Minibinder variants against gamma-glutamylaminecyclotransferase

The target is gamma-glutamylaminecyclotransferase.

Target sequence: MALVFVYGTLKRGQPNHRVLRDGAHGSAAFRARGRTLEPYPLVIAGEHNIPWLLHLPGSGRLVEGEVYAVDERMLRFLDDFESCPALYQRTVLRVQLLEDRAPGAEEPPAPTAVQCFVYSRATFPPEWAQLPHHDSYDSEGPHGLRYNPRENR

Starting binder sequence: QSAEEAAREARRQELMAEARAAFEEYRRRTGGSGKLTFDEAVDIFWDPSDDVEDRKLTLEVLQEILAAQ

Co-folded model of the target and the binder:
């Protein structure tokens, strides 16, 4: 089992989340919400308003996302799905695990940090690094830039 | 040659035509006349909502068009 941090369209409620639930691809089990320990630029960029995590550790913001435990089959599928290594690169980053609490719940245990695989862009148009940096992605979020899928083009 | 290979080739040709049309529209809109970079081609045509086979075919198509420039 490996840990994968997802920050964009693979998150729950986002357009590609069903890919993680499809047992034909392998297994993926939700572990926690998470936030990166180092900042990264998360930008909405391009002709189709796609979320991109830029591999510039130390720049941008702490990025919120989700951590999944995946088997080797799912990891190989995700590499294909993200078109690695030509488009995205799979690297490792540290993620602080976040717990959900009901109001009035007992004090939660101290936050835990884990190493996760992440899919990010190592090469990109230089002007993308100057776009607004986000700490989270929602395809229907307040940024006003909707993801534009192929069927709407 | 199998029916599956024929279907894959038909889909690839469809994506090729769509990519060429998208690139011509991009050049017309931006006034550009130079070669496209890989990053520009991805920005114009790659779609994260495509299923895995279409995502693979798209990269093959983009690489072919870029190599022919």
């Amino acid at each position: 089992m490996a840990l994968v941090f997802v920050y964009g369209t693979l998150k729950r409620g986002q357009p590609n989340h069903r890919v993680l639930r499809d047992g034909a691809h392998g297994s993926a089990a939700f572990r926690a919400r998470g936030r990166t320990l180092e900042p990264y630029p998360l930008v909405i960029a391009g002709e189709h308003n796609i979320p991109w995590l830029l591999h510039l550790p130390g720049s941008g913001r702490l990025v919120e996302g989700e951590v999944y435990a995946v088997d080797e089959r799912m990891l190989r599928f995700l590499d294909d799905f993200e078109s690695c290594p030509a488009l995205y690169q799979r690297t490792v980053l540290r993620v602080q695990l976040l717990e959900d609490r009901a109001p009035g719940a007992e004090e939660p245990p101290a936050p835990t940090a884990v190493q996760c695989f992440v899919y990010s862009r190592a090469t990109f148009p230089p002007e993308w690094a100057q776009l607004p940096h986000h700490d989270s992605y929602d395809s229907e979020g307040p940024h006003g830039l909707r993801y534009n899928p192929r069927e709407n083009r | 040659q199998s029916a599956e290979e024929a279907a894959r080739e038909a889909r690839r040709q469809e994506l090729m035509a769509e990519a060429r049309a998208a690139f011509e529209e991009y050049r017309r809109r931006t006034g550009g006349s130079g070669k496209l970079t890989f990053d520009e081609a991805v920005d114009i045509f790659w779609d994260p909502s495509d299923d895995v086979e279409d995502r693979k075919l798209t990269l093959e198509v983009l690489q072919e068009i870029l190599a022919a420039q």

Nothing here is measured in a lab; all structures and effects are computed predictions.

If the starting binder is given Y26R and R27Q, it is predicted to bind the target better. Both positions lie in the binder's first helix, and neither has a steady target contact to begin with. The new R26 packs against the target's E47 and forms a salt bridge with it, while Q27 stays out of contact. A positive side chain reaching this acidic loop residue is the likely explanation, although the two mutations are not tested separately. This variant becomes the baseline, the best design so far, on which the next variant is built.

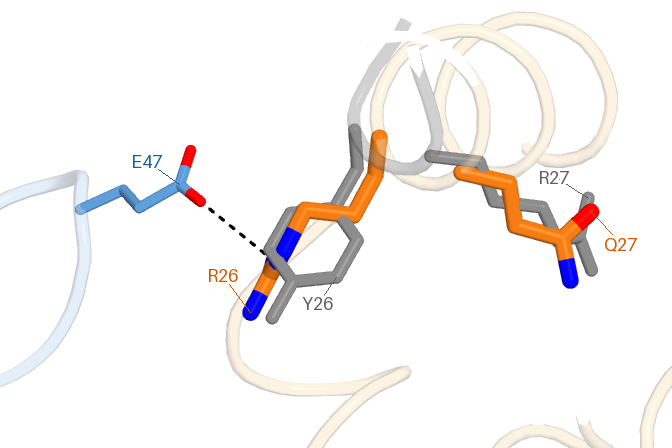
Y26R and R27Q near the target's E47, with old side chains in gray, new ones in orange and target residues in blue. Throughout, dashed lines are the polar contacts of just the one model drawn; the text follows the consensus of the predictions, so the two can differ.

The V52P variant of the baseline gains predicted affinity. At this position in the binder's third helix, valine and proline both pack against the target's F77 and F81. Proline keeps a nonpolar surface against the two aromatic rings and may also stiffen the start of the helix. The contacts alone do not explain the gain, and the binder's L59 even loses its packing against the target's A86. V52P joins the baseline.

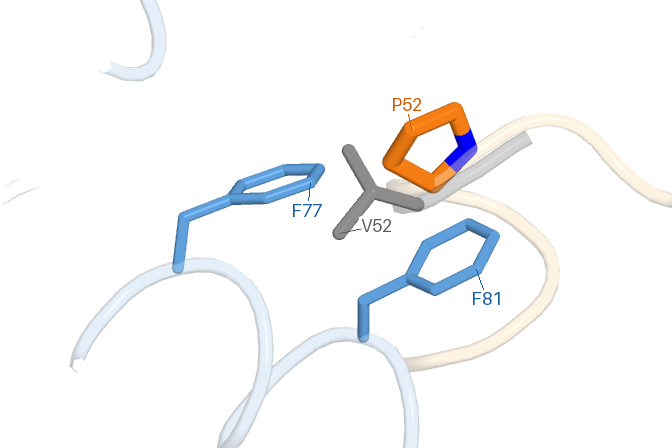
V52P with the target's F77 and F81.

V42T seems to hurt predicted binding severely, and the model can no longer place the binder with confidence. V42, in the binder's second helix, packs against the target's W52 and L87. Threonine has almost the same shape but replaces a methyl group with a hydroxyl, which is probably costly to bury against these hydrophobic side chains. V42 stays.

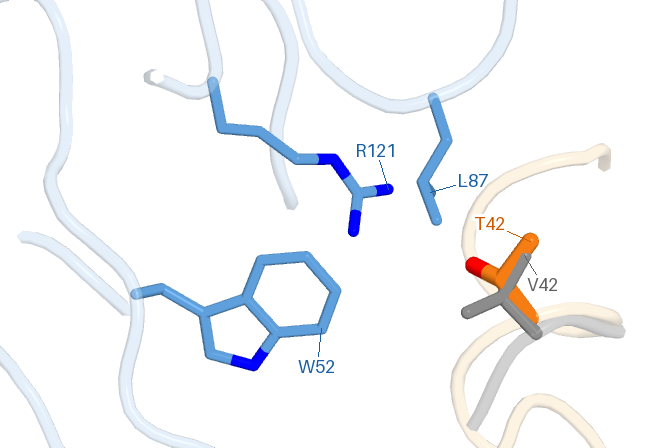
V42T with the target's W52, L87 and R121.

With R26V and I44V together, the binder is expected to bind much worse, and no reliable complex is predicted. Valine at 26 cannot make the arginine's salt bridge with the target's E47. I44, in the second helix, hydrogen-bonds to the target's H48 through its backbone, which valine could in principle also do. The lost charge is a plausible cause, but the pair does not show how much each mutation matters. Neither is kept.

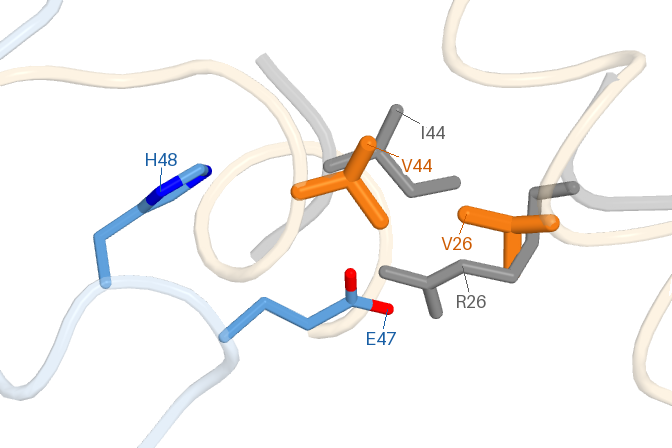
I44V and R26V with the target's E47 and H48.

The D39V variant is predicted to lose a great deal of affinity, and its position on the target becomes uncertain. D39, in the binder's second helix, forms a salt bridge with the target's R121 and packs against F124 and P125. Valine could offer nonpolar packing but has no charge to pair with the arginine, which suggests that the salt bridge is the important part. The baseline keeps D39.

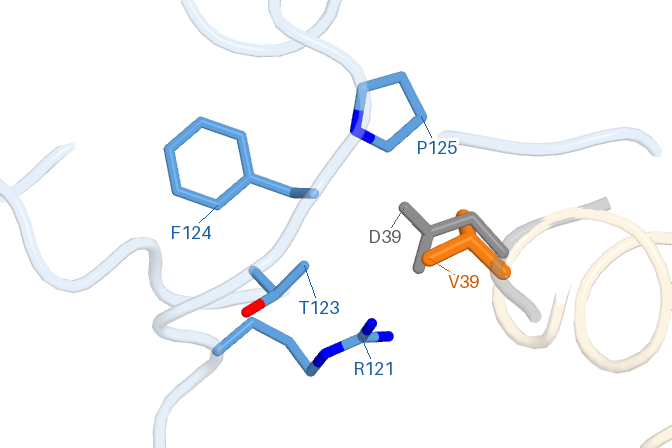
D39V with the target's R121, T123, F124 and P125.

Combining R26Y and P52D seems very harmful to predicted binding, leaving no dependable model of the complex. R26Y restores the original tyrosine and gives up the salt bridge to the target's E47, while P52D puts a carboxylate where proline packs against the target's F77 and F81. The starting binder docks with Y26, so the charge beside the aromatic rings is the stronger suspect, though it is not isolated. Both mutations are dropped.

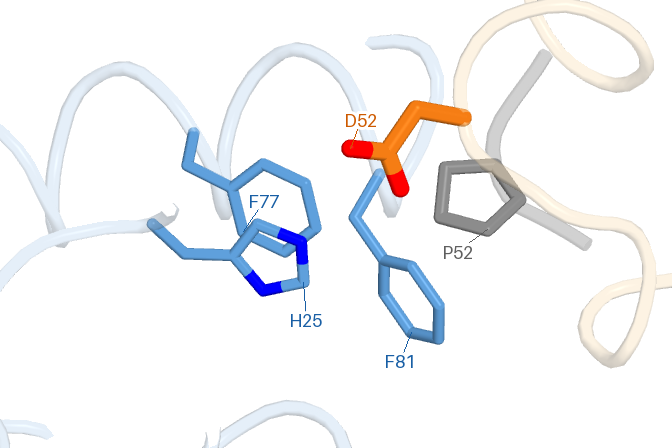
P52D with the target's H25, F77 and F81.

If the baseline is given F38Q and L59I, it is predicted to bind far worse, with no convincing placement on the target. F38 in the second helix packs against the target's A86 and L87, and L59 in the third packs against S83 and L87. Glutamine replaces an aromatic ring with a polar amide, and isoleucine moves the side-chain branch next to the backbone. Either could disturb the nonpolar cover over this target loop. The baseline is unchanged.

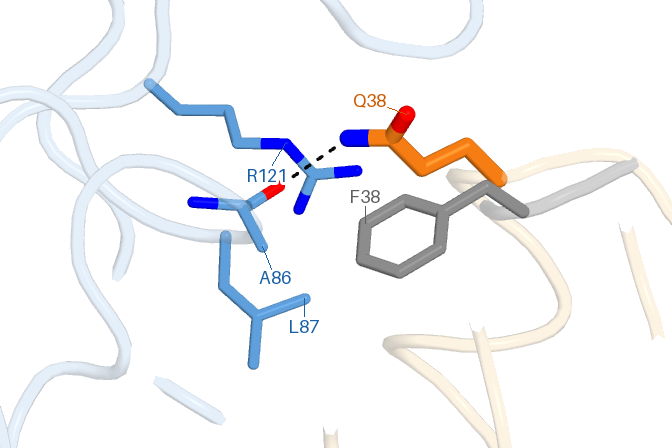
F38Q with the target's A86, L87 and R121.

The K56E variant suffers a large predicted loss of affinity and cannot be docked with confidence. K56, in the binder's third helix, forms a salt bridge with the target's D80 in the starting design but only grazes it in the baseline. So light a contact hardly accounts for the result. Reversing the charge may make the position repel D80, since electrostatic effects reach beyond direct contact. K56 is retained.

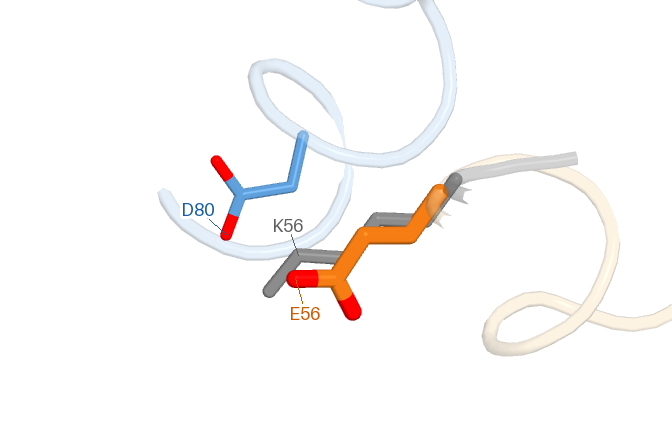
K56E with the target's D80.

D39E paired with R55I seems to damage predicted binding badly, and the model settles on no clear arrangement. Glutamate at 39 keeps the charge that pairs with the target's R121 but carries it one carbon farther out. R55, in the third helix, packs against the target's F81, hydrogen-bonds to its backbone and forms a salt bridge with E82; isoleucine can make neither polar interaction. This variant cannot separate the two effects, and it is discarded.

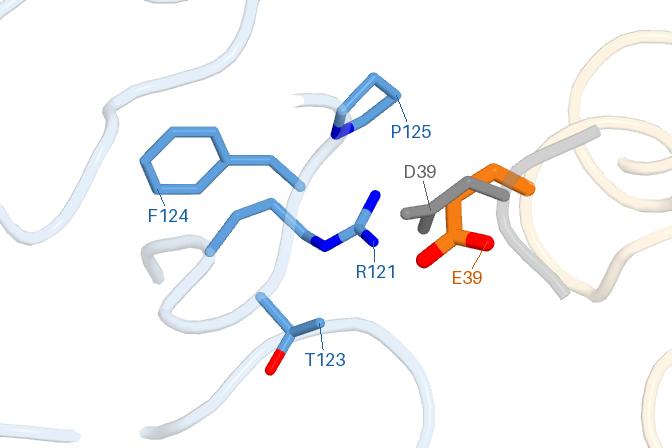
D39E with the target's R121, T123, F124 and P125.

Given L59M, the binder is expected to bind the target better. Methionine packs against the same target residues as leucine, S83 and L87, and its unbranched, flexible side chain may fit that loop more comfortably. This is only an inference, since no new partner appears and the backbone hydrogen bond from the binder's I44 to the target's H48 is lost. L59M is carried into the baseline.

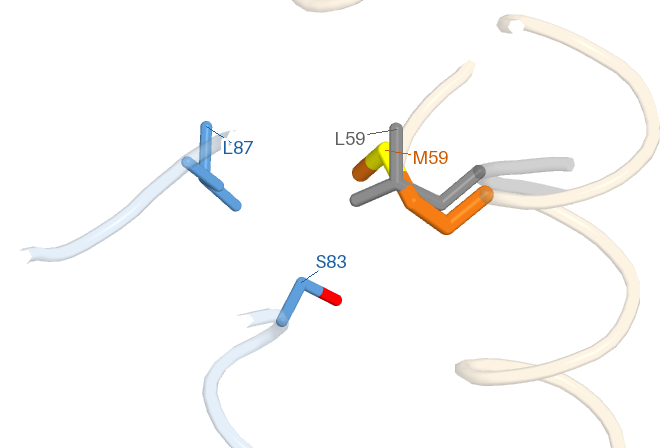
L59M with the target's S83 and L87.

The variant carrying L15V and F45E is expected to lose much of its affinity, and its docking is unreliable. L15, in the first helix, only brushes the target's R150. F45, in the second, packs against R150 and hydrogen-bonds to it through the binder's backbone. Glutamate might look like a natural partner for arginine, but it removes that aromatic packing and adds charge near the binder's own D47 and D50. L15V could also weaken the first helix, so the cause remains open. Neither mutation is adopted.

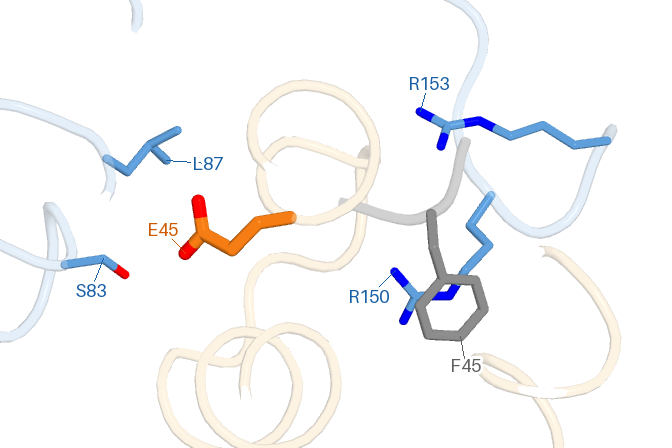
F45E, laid onto the earlier design's pose, with the target's S83, L87, R150 and R153.

Q63N seems to hurt predicted binding. Q63, in the third helix, makes marginal contact with the target's A86, and the shorter asparagine has no steady contact. The binder's M59 also stops packing against the target's L87. Elsewhere the binder gains backbone hydrogen bonds from I44 to the target's H48 and from F45 to its R153, along with D47 packing against R153. These gains apparently do not offset the looser fit around A86 and L87, and Q63 stays.

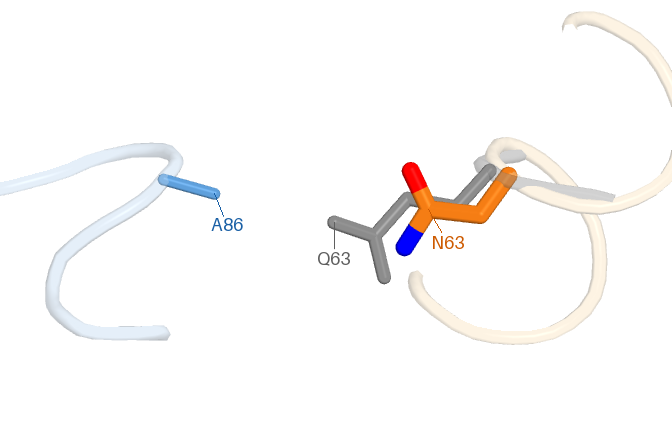
Q63N with the target's A86.

If I44N is introduced, the binder is predicted to bind worse. I44 now sits at the fringe of the interface, just reaching the target's H48 and R153. N44 makes a backbone hydrogen bond to H48, and the binder's D43 gains packing against the target's E47, but the binder's W46 loses its packing against the target's Y88. Asparagine is a poor helix former and may shift the loop that follows. The baseline keeps I44.

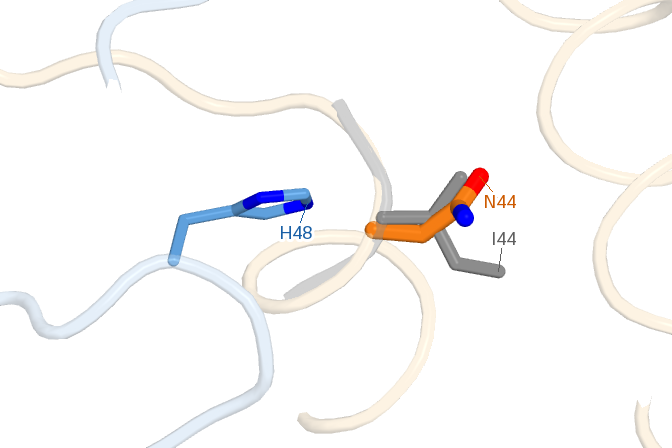
I44N with the target's H48.

The I44A variant keeps about the same predicted affinity. Alanine makes the same faint contacts with the target's H48 and R153, and the binder's D43 again picks up packing against the target's E47. The bulk of isoleucine therefore seems dispensable, and the loss with asparagine more likely reflects its polarity or backbone preferences than its size. With no clear gain, I44A is not taken up.

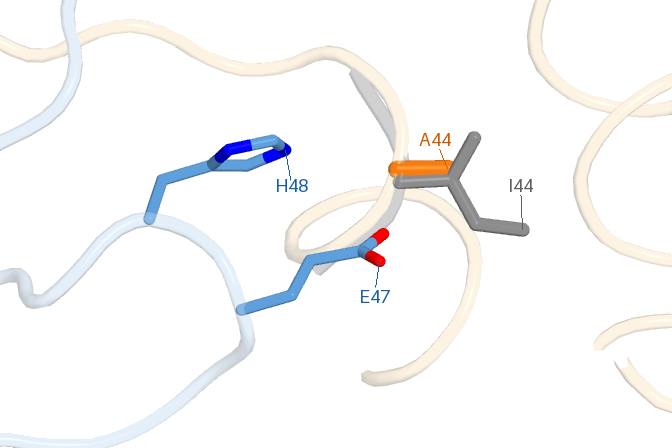
I44A with the target's E47 and H48.

Together, F45H and K56S seem to weaken predicted binding. H45 keeps the backbone hydrogen bond to the target's R150 and adds one from its side chain, but loses the packing that phenylalanine provides. S56, like the lysine, is only just in reach of the target's D80. The binder also gains the I44 backbone bond to the target's H48 and D47 packing against its R153. Either the lost packing at 45 or the lost charge at 56 could outweigh these additions, and both mutations are left out.

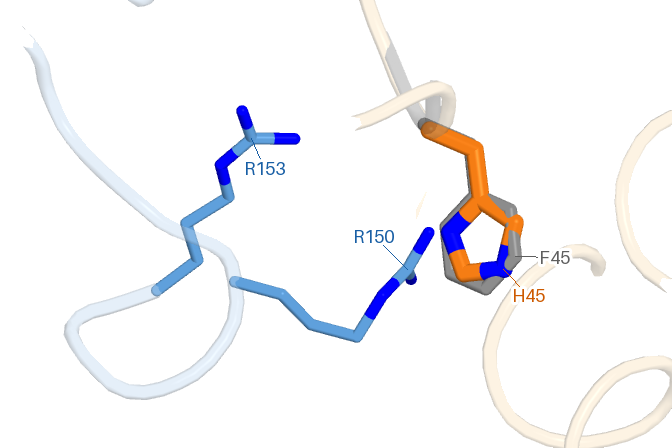
F45H with the target's R150 and R153.

With F45W, the binder is expected to bind far worse, and no trustworthy complex emerges. Tryptophan is still aromatic and could in principle lie against the target's R150 as phenylalanine does. Its larger double ring may not fit there, or may displace the binder backbone that hydrogen-bonds to R150. Aromatic character alone appears insufficient, and F45 remains.

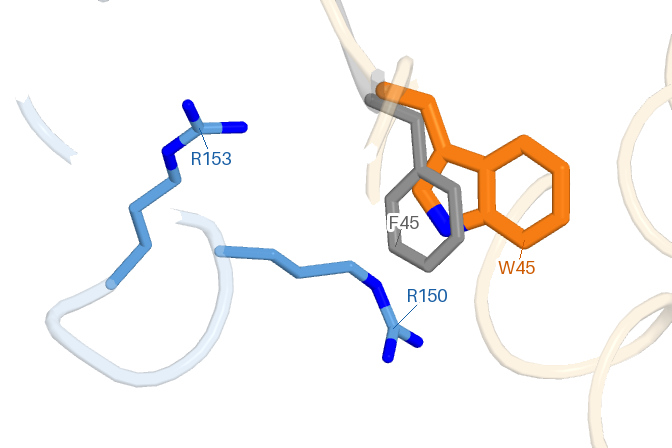
F45W with the target's R150 and R153.

The variant with L36Y and T58I gains predicted affinity. Position 36, in the loop before the binder's second helix, has no steady target contact with either side chain. Position 58, in the third helix, only skims the target's R150 before and after. What changes is the binder's D47, which gains packing and a salt bridge with the target's R153. The mutations may act indirectly by adjusting the binder's own packing, but neither can be credited alone. Both enter the baseline.

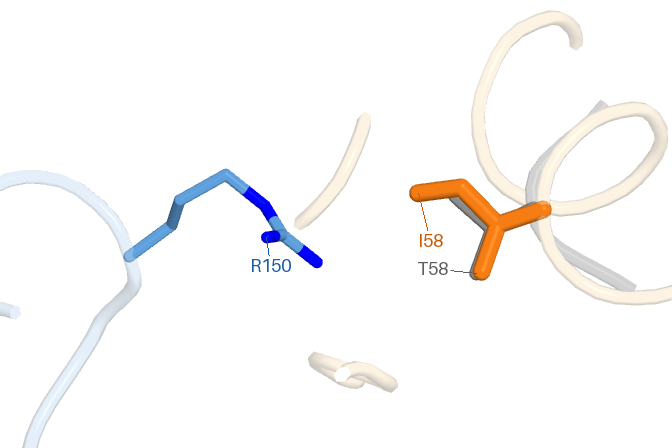
T58I with the target's R150.

D47S seems to hurt predicted binding greatly, leaving the binder without a well-defined position. D47 lies in the loop between the binder's second and third helices. It hydrogen-bonds to the target's Y147 and the backbone of R150, packs against P149, R150 and R153, and forms a salt bridge with R153. Serine is shorter and neutral, and probably cannot sustain this network beside two arginines. D47 is kept.

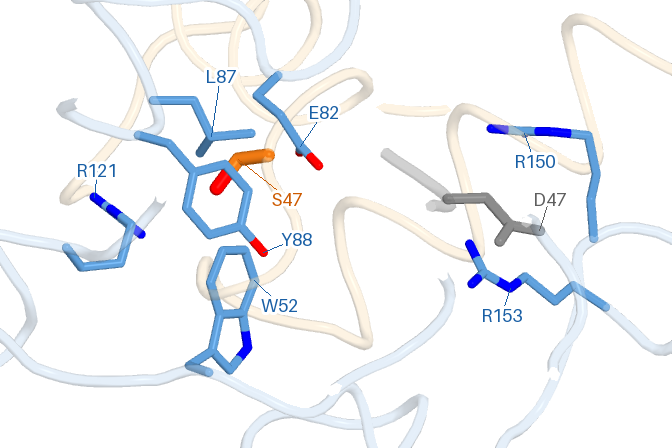
D47S, laid onto the earlier design's pose, with the target's W52, E82, L87, Y88, R121, R150 and R153.

If the baseline is given R55I alone, it is predicted to bind much worse, again without a reliable placement. Isoleucine might still pack against the target's F81, but it cannot replace the arginine's hydrogen bond to the F81 backbone or its salt bridge with E82. R55I could thus account for the earlier loss when paired with D39E, which leaves the effect of D39E unknown. R55 stays.

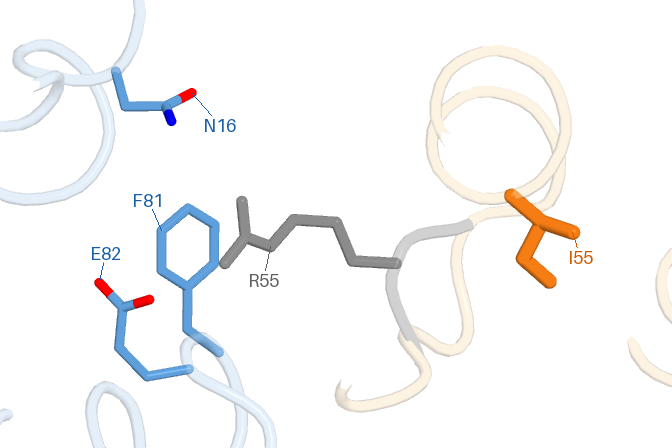
R55I, laid onto the earlier design's pose, with the target's N16, F81 and E82.

The best design overall carries Y26R, R27Q, L36Y, V52P, T58I and L59M. It is predicted to bind far better than the starting binder, and its interface is modelled with confidence.

Final binder sequence: QSAEEAAREARRQELMAEARAAFEERQRRTGGSGKYTFDEAVDIFWDPSDDPEDRKLIMEVLQEILAAQ

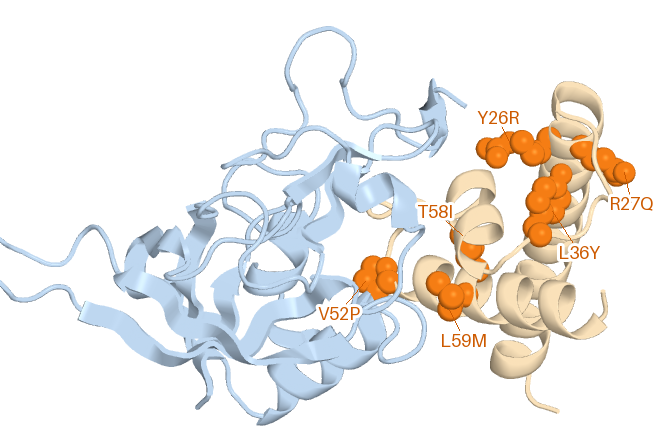
The final complex, with the target in pale blue, the binder in pale orange and the side chains that differ from the start as orange spheres.

The predictions favor a binder that covers the target's hydrophobic patches with closely fitting nonpolar side chains. The binder's F38, V42, W46 and M59 gather around the target's L87, with V42 and W46 also meeting its W52. Valine is preferred to threonine at 42, and methionine to leucine at 59. The target's F77 and F81 favor proline over valine at binder position 52, and phenylalanine at 45 is the best side chain tried against the target's R150.

Around these patches, the predictions favor complementary charges: binder D39 for the target's R121, D47 for its R153 and Y147, and R55 for its E82 and the F81 backbone. Arginine at binder position 26 also appears useful, joining R29 at the target's E47. The binder's P48, S49 and D50 contact the target's N16, Y147 and R150 respectively, but are never varied.

The predictions argue against polar groups on the hydrophobic patches, removing the charge at binder positions 39, 47 or 55, an acid at 56 near the target's D80, and a larger ring at 45. Even at the edge of the interface, asparagine is disfavored at 44 and 63, although 44 accepts alanine.